# Fitting a nanobody to a Gordonia TY-Chap domain protein

The target was a TY-Chap C-terminal domain-containing protein from Gordonia. Its binding site was mostly helical, with a short loop alongside, and mixed many glutamates with leucines and aromatic side chains.

Target sequence: MEYRNQLESLMTLTAEQVDQACAGERINALVTLCYDEYLELRELAEEERANDADDRYAFYLQEASAWRDTARLLREIQAGGAATERAARSA

Starting nanobody: EVQLVESGGGLVQPGGSLTLSCAASGFTFSDYYMAWYRQAPGKKRELVAFIKPSGNQGYMKSVKGRFTISRDNAKNSVYLQMNSLRAEDTAVYYCAAGLSLNEFDYWGQGTLVTVSS

Structure prediction before any mutation:
């Protein structure tokens, strides 16, 4: 499945969480998790910026971006499922 | 007494694979963030990968897709599977444990990984 490969390549969600997302299960909870991880990593990055620990700064920013991208994919999965379900009912 | 004991380091050719292990004792392992750091001669120690108690993990950019961190709470152990090794991965690798990513309280002695032809 196209979404599964994209989610796995980001290396953020666990295998169980990817399975849930691809089944359309627990999407809202997973999106909340992604935003929580994003914010934590952004805070850690800001703490490291002045510390001359450039590798950790870049590390945390890159991981934060991966969680943001994960949330975007999860919302796309959710929107596609909702649209498909509405169309089915209308038929 | 807290101990972190790394093992699995060695000499490997570019493109090769190696698995590092870290056996932990003296603290409630399942509550701790575990991490692998590395330090090459003349360079600062850098965070390679971490794994939270929840199982969520993170990786430095240059190793993402090549390295995998994992933990086994039943064995009080954390692992780093290193694939597609490159010369720039040569370093002493350290296991670390802490209750937050901001500061790691416990450190192992390190295990040397050399990637060379």

Residues are numbered sequentially along each chain, without an antibody scheme. All structures and outcomes here were computed, with designs ranked by a predicted interface score, and none has been measured.

In the starting model, the binder's Leu47, Phe50 and Met60 gathered around target Phe59. Binder Lys52, in CDR2, formed salt bridges with target Glu37 and Glu40, while framework Lys64 paired with target Glu63. CDR3 met the target at Leu44 and Glu47.

## CDR2 and CDR3 on the acidic helices

The first design combined Tyr59His in CDR2 with Asn102Arg in CDR3 and was far superior to the start by the score. Binder His59 kept the tyrosine's packing against target Met11 and added a backbone hydrogen bond to target Gln62. Where Asn102 had hydrogen-bonded to target Glu47, the arginine formed a salt bridge and also lay against target Leu44. A long, positive side chain plausibly suited a leucine flanked by acids, though neither substitution was tested alone. Both were carried forward.

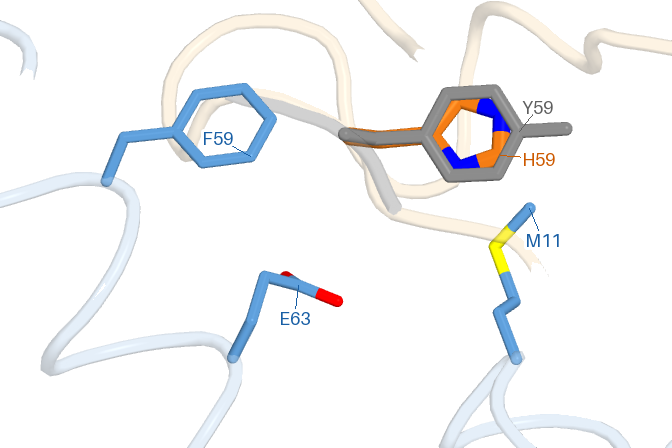
Tyr59His near target Met11, Phe59 and Glu63, with the old side chain in gray, the new one in orange and target residues in blue. These views use one predicted model apiece and draw its polar contacts as dashes; the text follows the consensus of the predictions, so the two can differ.

Next came Asn56Leu in CDR2, which was superior to the best design so far. The asparagine had hydrogen-bonded to the target's Gln17 and Thr12 backbone while resting on its Trp67. Leucine gave up those bonds and packed against target Leu33, Glu37 and Trp67, suggesting that nonpolar contact was worth more on this patch. Leu56 was kept.

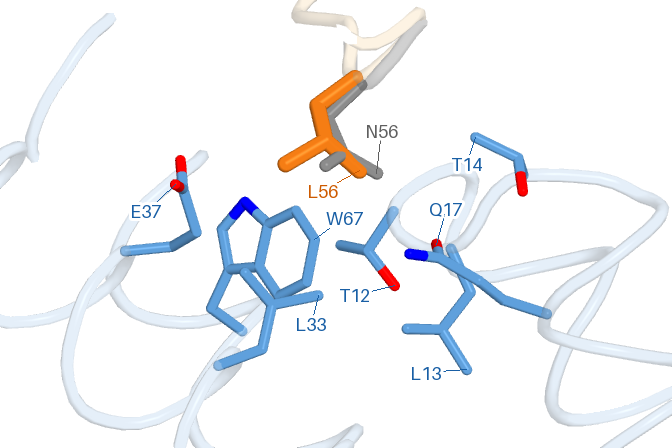
Asn56Leu among target Thr12, Gln17, Leu33, Glu37 and Trp67.

Pairing Gln57His with His59Gln, both in CDR2, gave a far inferior design. Binder position 57 only grazed the target with either side chain. Gln59 retained the backbone hydrogen bond to target Gln62 but lost the packing on target Met11, so a ring may have mattered there. A new backbone hydrogen bond between binder Leu101 and target Tyr60 did not rescue the pair.

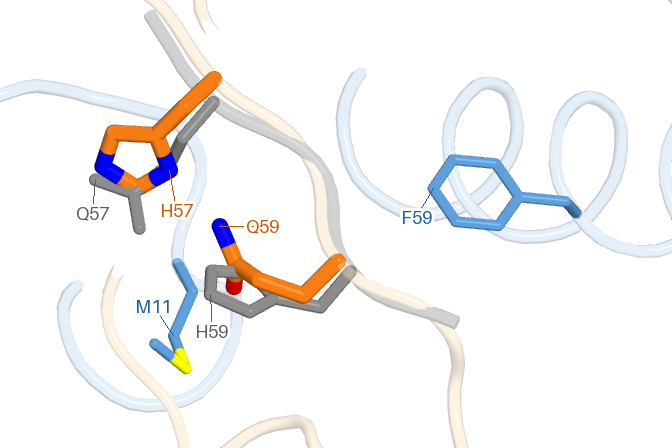
Gln57His and His59Gln beside target Met11 and Phe59.

## Around the target's aromatic residues and Leu44

The CDR2 substitutions Phe50Ile and Leu56Tyr were together far inferior by the score. They replaced the ring on target Phe59 with a branched side chain and put a larger residue where leucine had met target Leu33 and Trp67. The binder could not be placed reliably, so its new contacts were unknown.

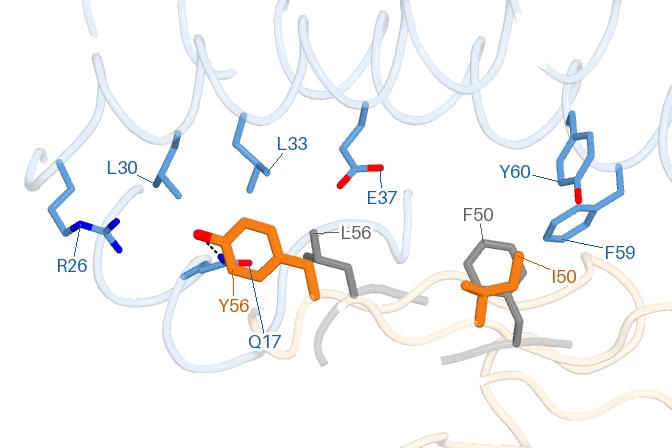
Phe50Ile and Leu56Tyr with target Leu33, Glu37, Phe59 and Tyr60.

Gly58His in CDR2, made with Arg102Tyr, was also far inferior, and the arrangement of the complex was uncertain. Binder Gly58 had lightly brushed target Phe59 and Glu63. Added bulk there, loss of the arginine's salt bridge to target Glu47, or both could have been responsible.

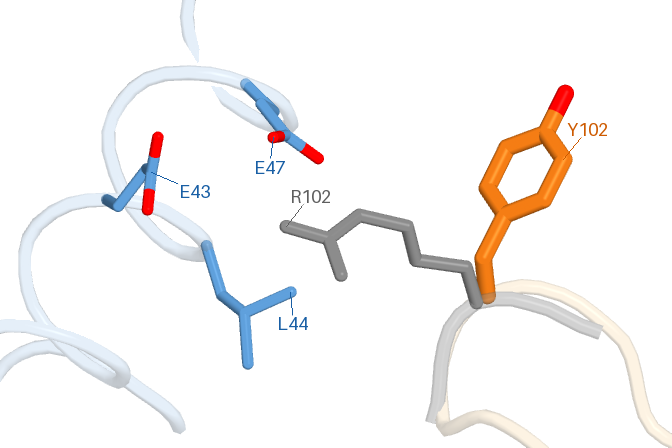
Arg102Tyr laid onto the earlier design's pose, near target Glu43, Leu44 and Glu47.

On its own, Phe50Tyr left the score about level. Tyrosine sat against target Phe59 as phenylalanine had, and its hydroxyl apparently made little difference. The best design so far kept Phe50.

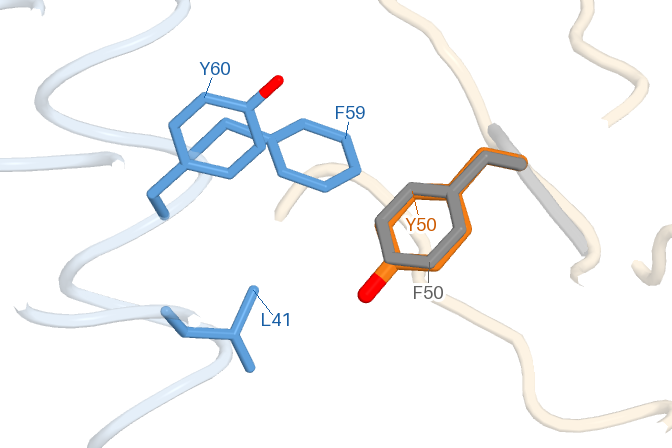
Phe50Tyr beside target Leu41, Phe59 and Tyr60.

A design carrying Gly55Pro in CDR2 and Arg102Tyr proved far inferior, with no dependable binding geometry. Binder Gly55 had only skimmed target Thr14. Proline may have constrained the loop, while tyrosine could not supply the charge that had paired with target Glu47.

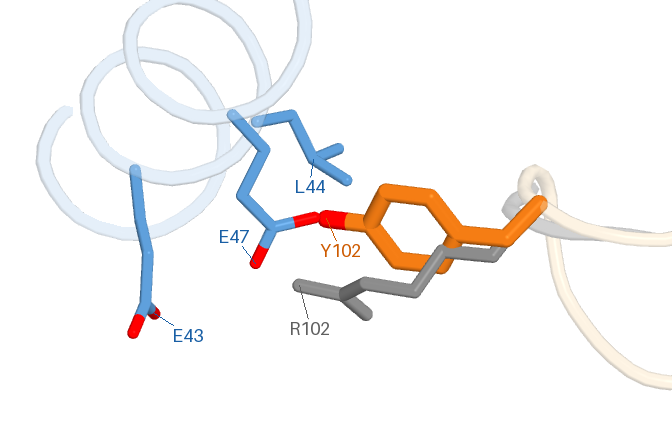
Arg102Tyr overlaid on the earlier design's pose, with target Glu43, Leu44 and Glu47.

With Leu56Lys and Arg102Thr, the result was again far inferior, and the prediction did not settle on a placement. One substitution put a charge where leucine had covered target Leu33 and Trp67, and the other removed the charge facing target Glu47. Either could have been costly.

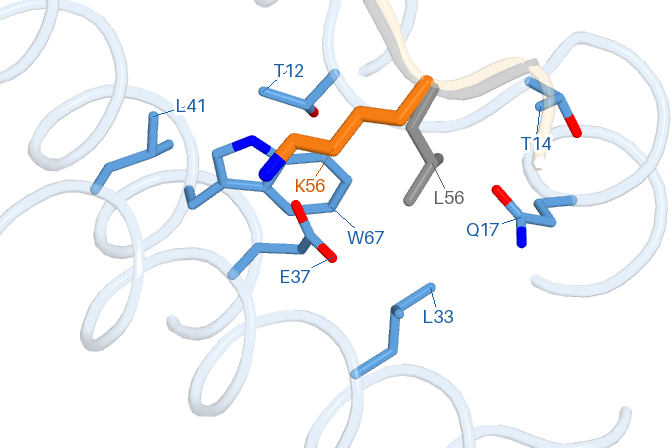
Leu56Lys laid onto the earlier design's pose, among target Leu33, Glu37 and Trp67.

Gly58Tyr alone was far inferior to the best design so far. No trustworthy complex emerged, but this time the loss belonged to a single substitution. Glycine's faint contact with target Phe59 and Glu63 probably did not mean there was room to fill: the binder may have needed its small size or backbone flexibility there.

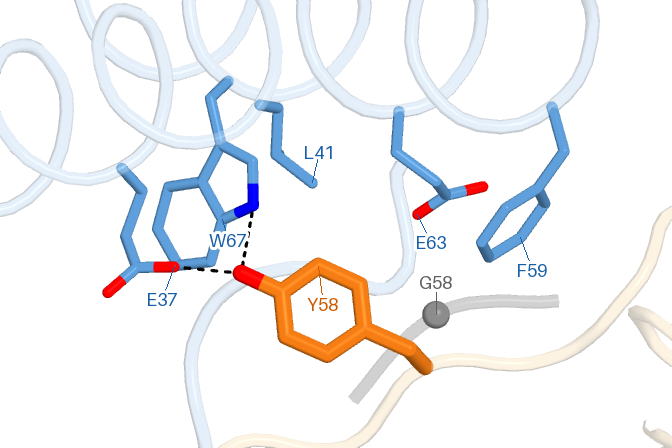
Gly58Tyr with target Glu37, Leu41, Phe59, Glu63 and Trp67.

## The CDR2 edge near target Thr14

Ser54Tyr in CDR2, combined with Arg102Tyr, came out far inferior by the score. Binder Ser54 had been in slight contact with target Thr14, and its replacement found no consistent partner. Tyr102 packed against target Leu44 and Glu47, and binder Leu47 gained contact with target Tyr60, but the salt bridge to Glu47 was gone. Packing seemed a poor substitute for that charge pair, although Ser54Tyr may have contributed.

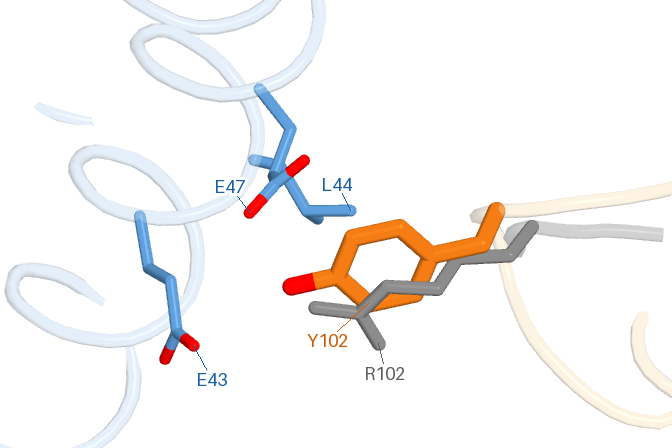
Arg102Tyr beside target Glu43, Leu44 and Glu47.

Phe50Met with Ser54Arg likewise produced a far inferior design. Methionine removed the aromatic ring that had met target Phe59, and arginine added bulk and charge at the edge of the site. The model was too uncertain to show what either new side chain did.

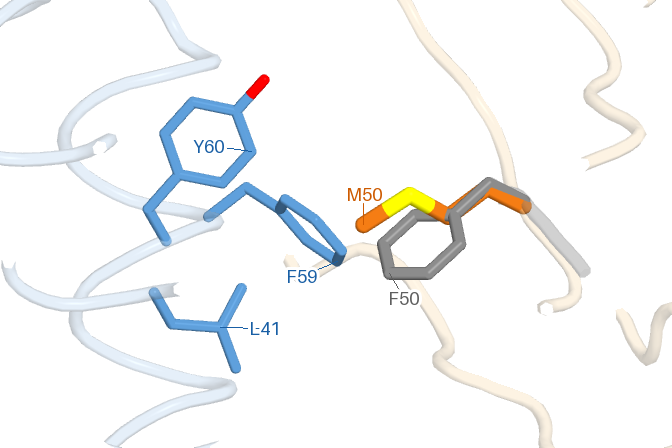
Phe50Met near target Leu41, Phe59 and Tyr60.

Gly55Tyr in CDR2, together with Phe104Tyr in CDR3, was superior by the score. Binder Tyr55 only brushed target Thr14, as glycine had. Tyr104 came into light contact with target Arg56, whereas phenylalanine had lacked a steady partner. These small differences did not explain the gain. Both tyrosines were carried forward.

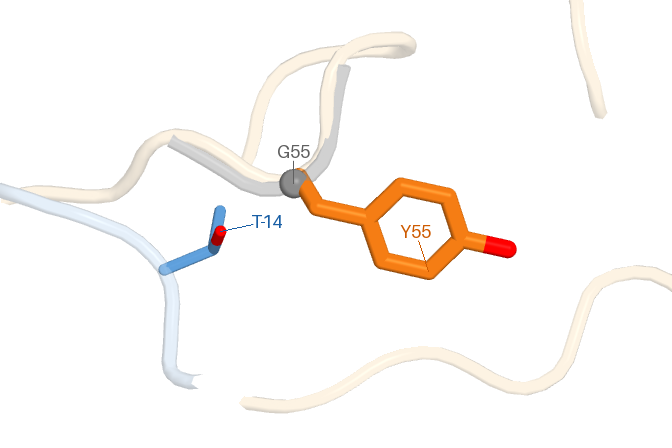
Gly55Tyr next to target Thr14.

## The central packing and its flanking salt bridges

Against this updated design, Gly58Gln plus Leu101Ile in CDR3 was far inferior and could not be positioned with confidence. Binder Leu101 had rested on target Leu44, and isoleucine's different branching might have disturbed that fit. Losing Gly58 could also have been enough.

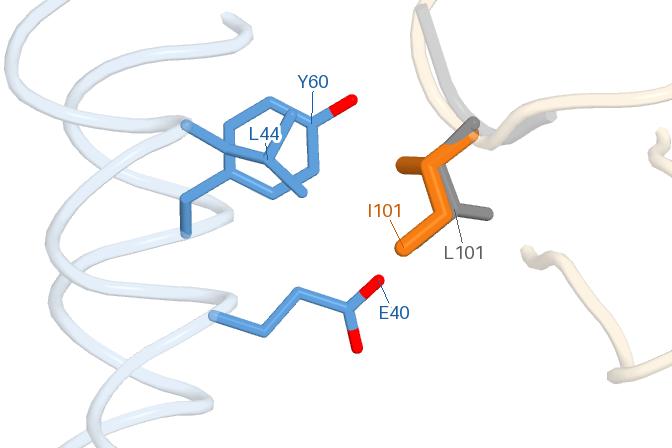
Leu101Ile laid onto the earlier design's pose, near target Glu40, Leu44 and Tyr60.

Tyr55Leu and Gly58Ile made another far inferior pair, with no reliable contacts to inspect. The binder lost its tyrosine near target Thr14, but given the Gly58Tyr result, a branched side chain beside target Phe59 and Glu63 seemed the likelier problem.

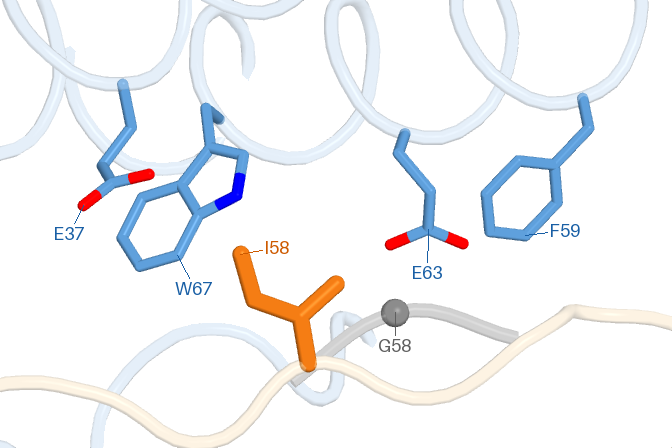
Gly58Ile with target Glu37, Phe59, Glu63 and Trp67.

When Lys52Arg was joined with Arg102Ser, the design was far inferior by the score. Binder Arg52 preserved the lysine's salt bridges to target Glu37 and Glu40. In the best design so far, Arg102 had bridged to target Glu43 and Glu47 and packed against Leu44, whereas serine only grazed the target's Leu44, Glu47, Arg56 and Tyr60. That loss was the more probable cause, and new packing between binder Leu47 and target Tyr60 did not offset it.

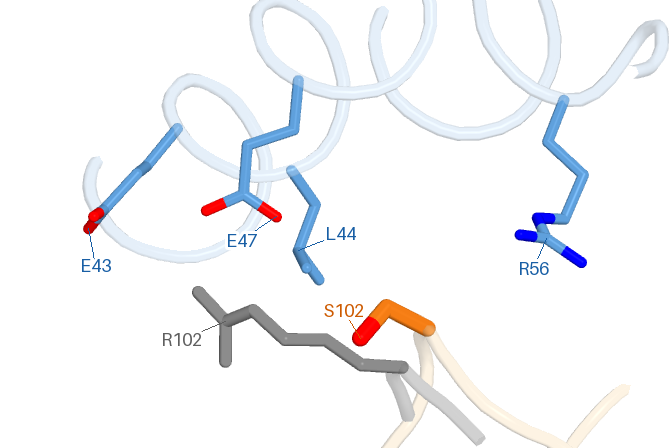
Arg102Ser near target Glu43, Leu44, Glu47 and Arg56.

The combination of Phe50Gly and Tyr104Leu was far inferior as well, and its binding mode was unresolved. Glycine removed the whole side chain that had met target Phe59, which presumably mattered more than altering a light contact with target Arg56.

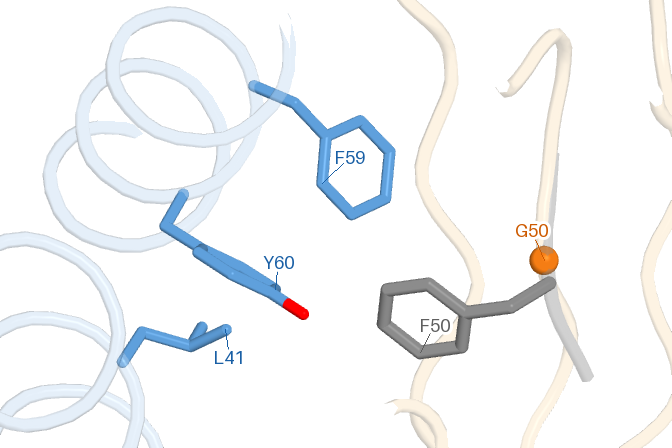
Phe50Gly beside target Leu41, Phe59 and Tyr60.

Gly58Lys with Leu101Ile was far inferior to the best design so far. Although lysine might seem a match for nearby target Glu63, no convincing complex was predicted, as with every other replacement of binder Gly58. Any effect of isoleucine on packing with target Leu44 could not be separated out.

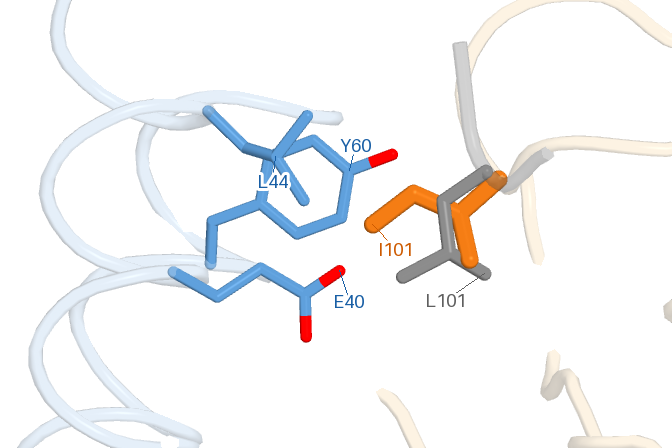
Leu101Ile overlaid on the earlier design's pose, with target Glu40, Leu44 and Tyr60.

## The interface as a whole

The best design overall carried Gly55Tyr, Asn56Leu, Tyr59His, Asn102Arg and Phe104Tyr. It was far superior to the start by the score, and its interface was predicted with confidence.

Final nanobody: EVQLVESGGGLVQPGGSLTLSCAASGFTFSDYYMAWYRQAPGKKRELVAFIKPSYLQGHMKSVKGRFTISRDNAKNSVYLQMNSLRAEDTAVYYCAAGLSLREYDYWGQGTLVTVSS

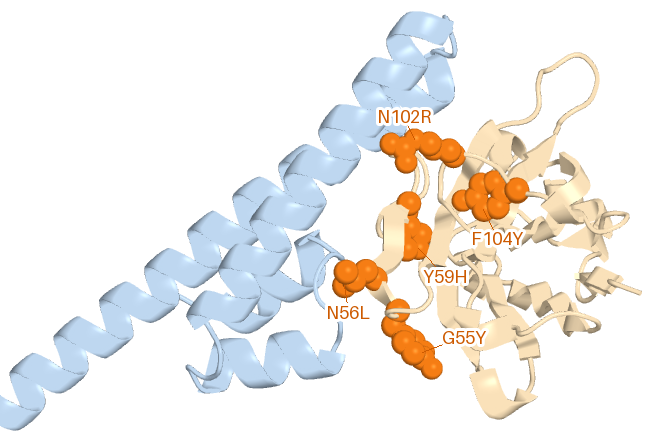
The whole final complex, with the target in pale blue, the binder in pale orange and side chains that differ from the start as orange spheres.

The predictions favored long, positive binder side chains facing the target's glutamates: Lys52 at Glu37 and Glu40, Lys64 at Glu63, and Arg102 at Glu43 and Glu47. For packing, they favored leucine at binder position 56 against target Leu33 and Trp67, and phenylalanine or tyrosine at position 50 against target Phe59, supported by framework Leu47 and Met60. The best model also held binder His59 on target Met11 and binder Leu101 on target Leu44, with framework Tyr37 and Lys61 hydrogen-bonded to target Arg56 and Gln62, respectively. Tyrosines at binder positions 55 and 104 helped as a pair despite little contact.

The clearest thing to avoid was a bulky replacement for binder Gly58. The predictions also disfavored designs that lost the binder's Arg102, Leu56 or the rings at positions 50 and 59, although those losses always came with a second substitution.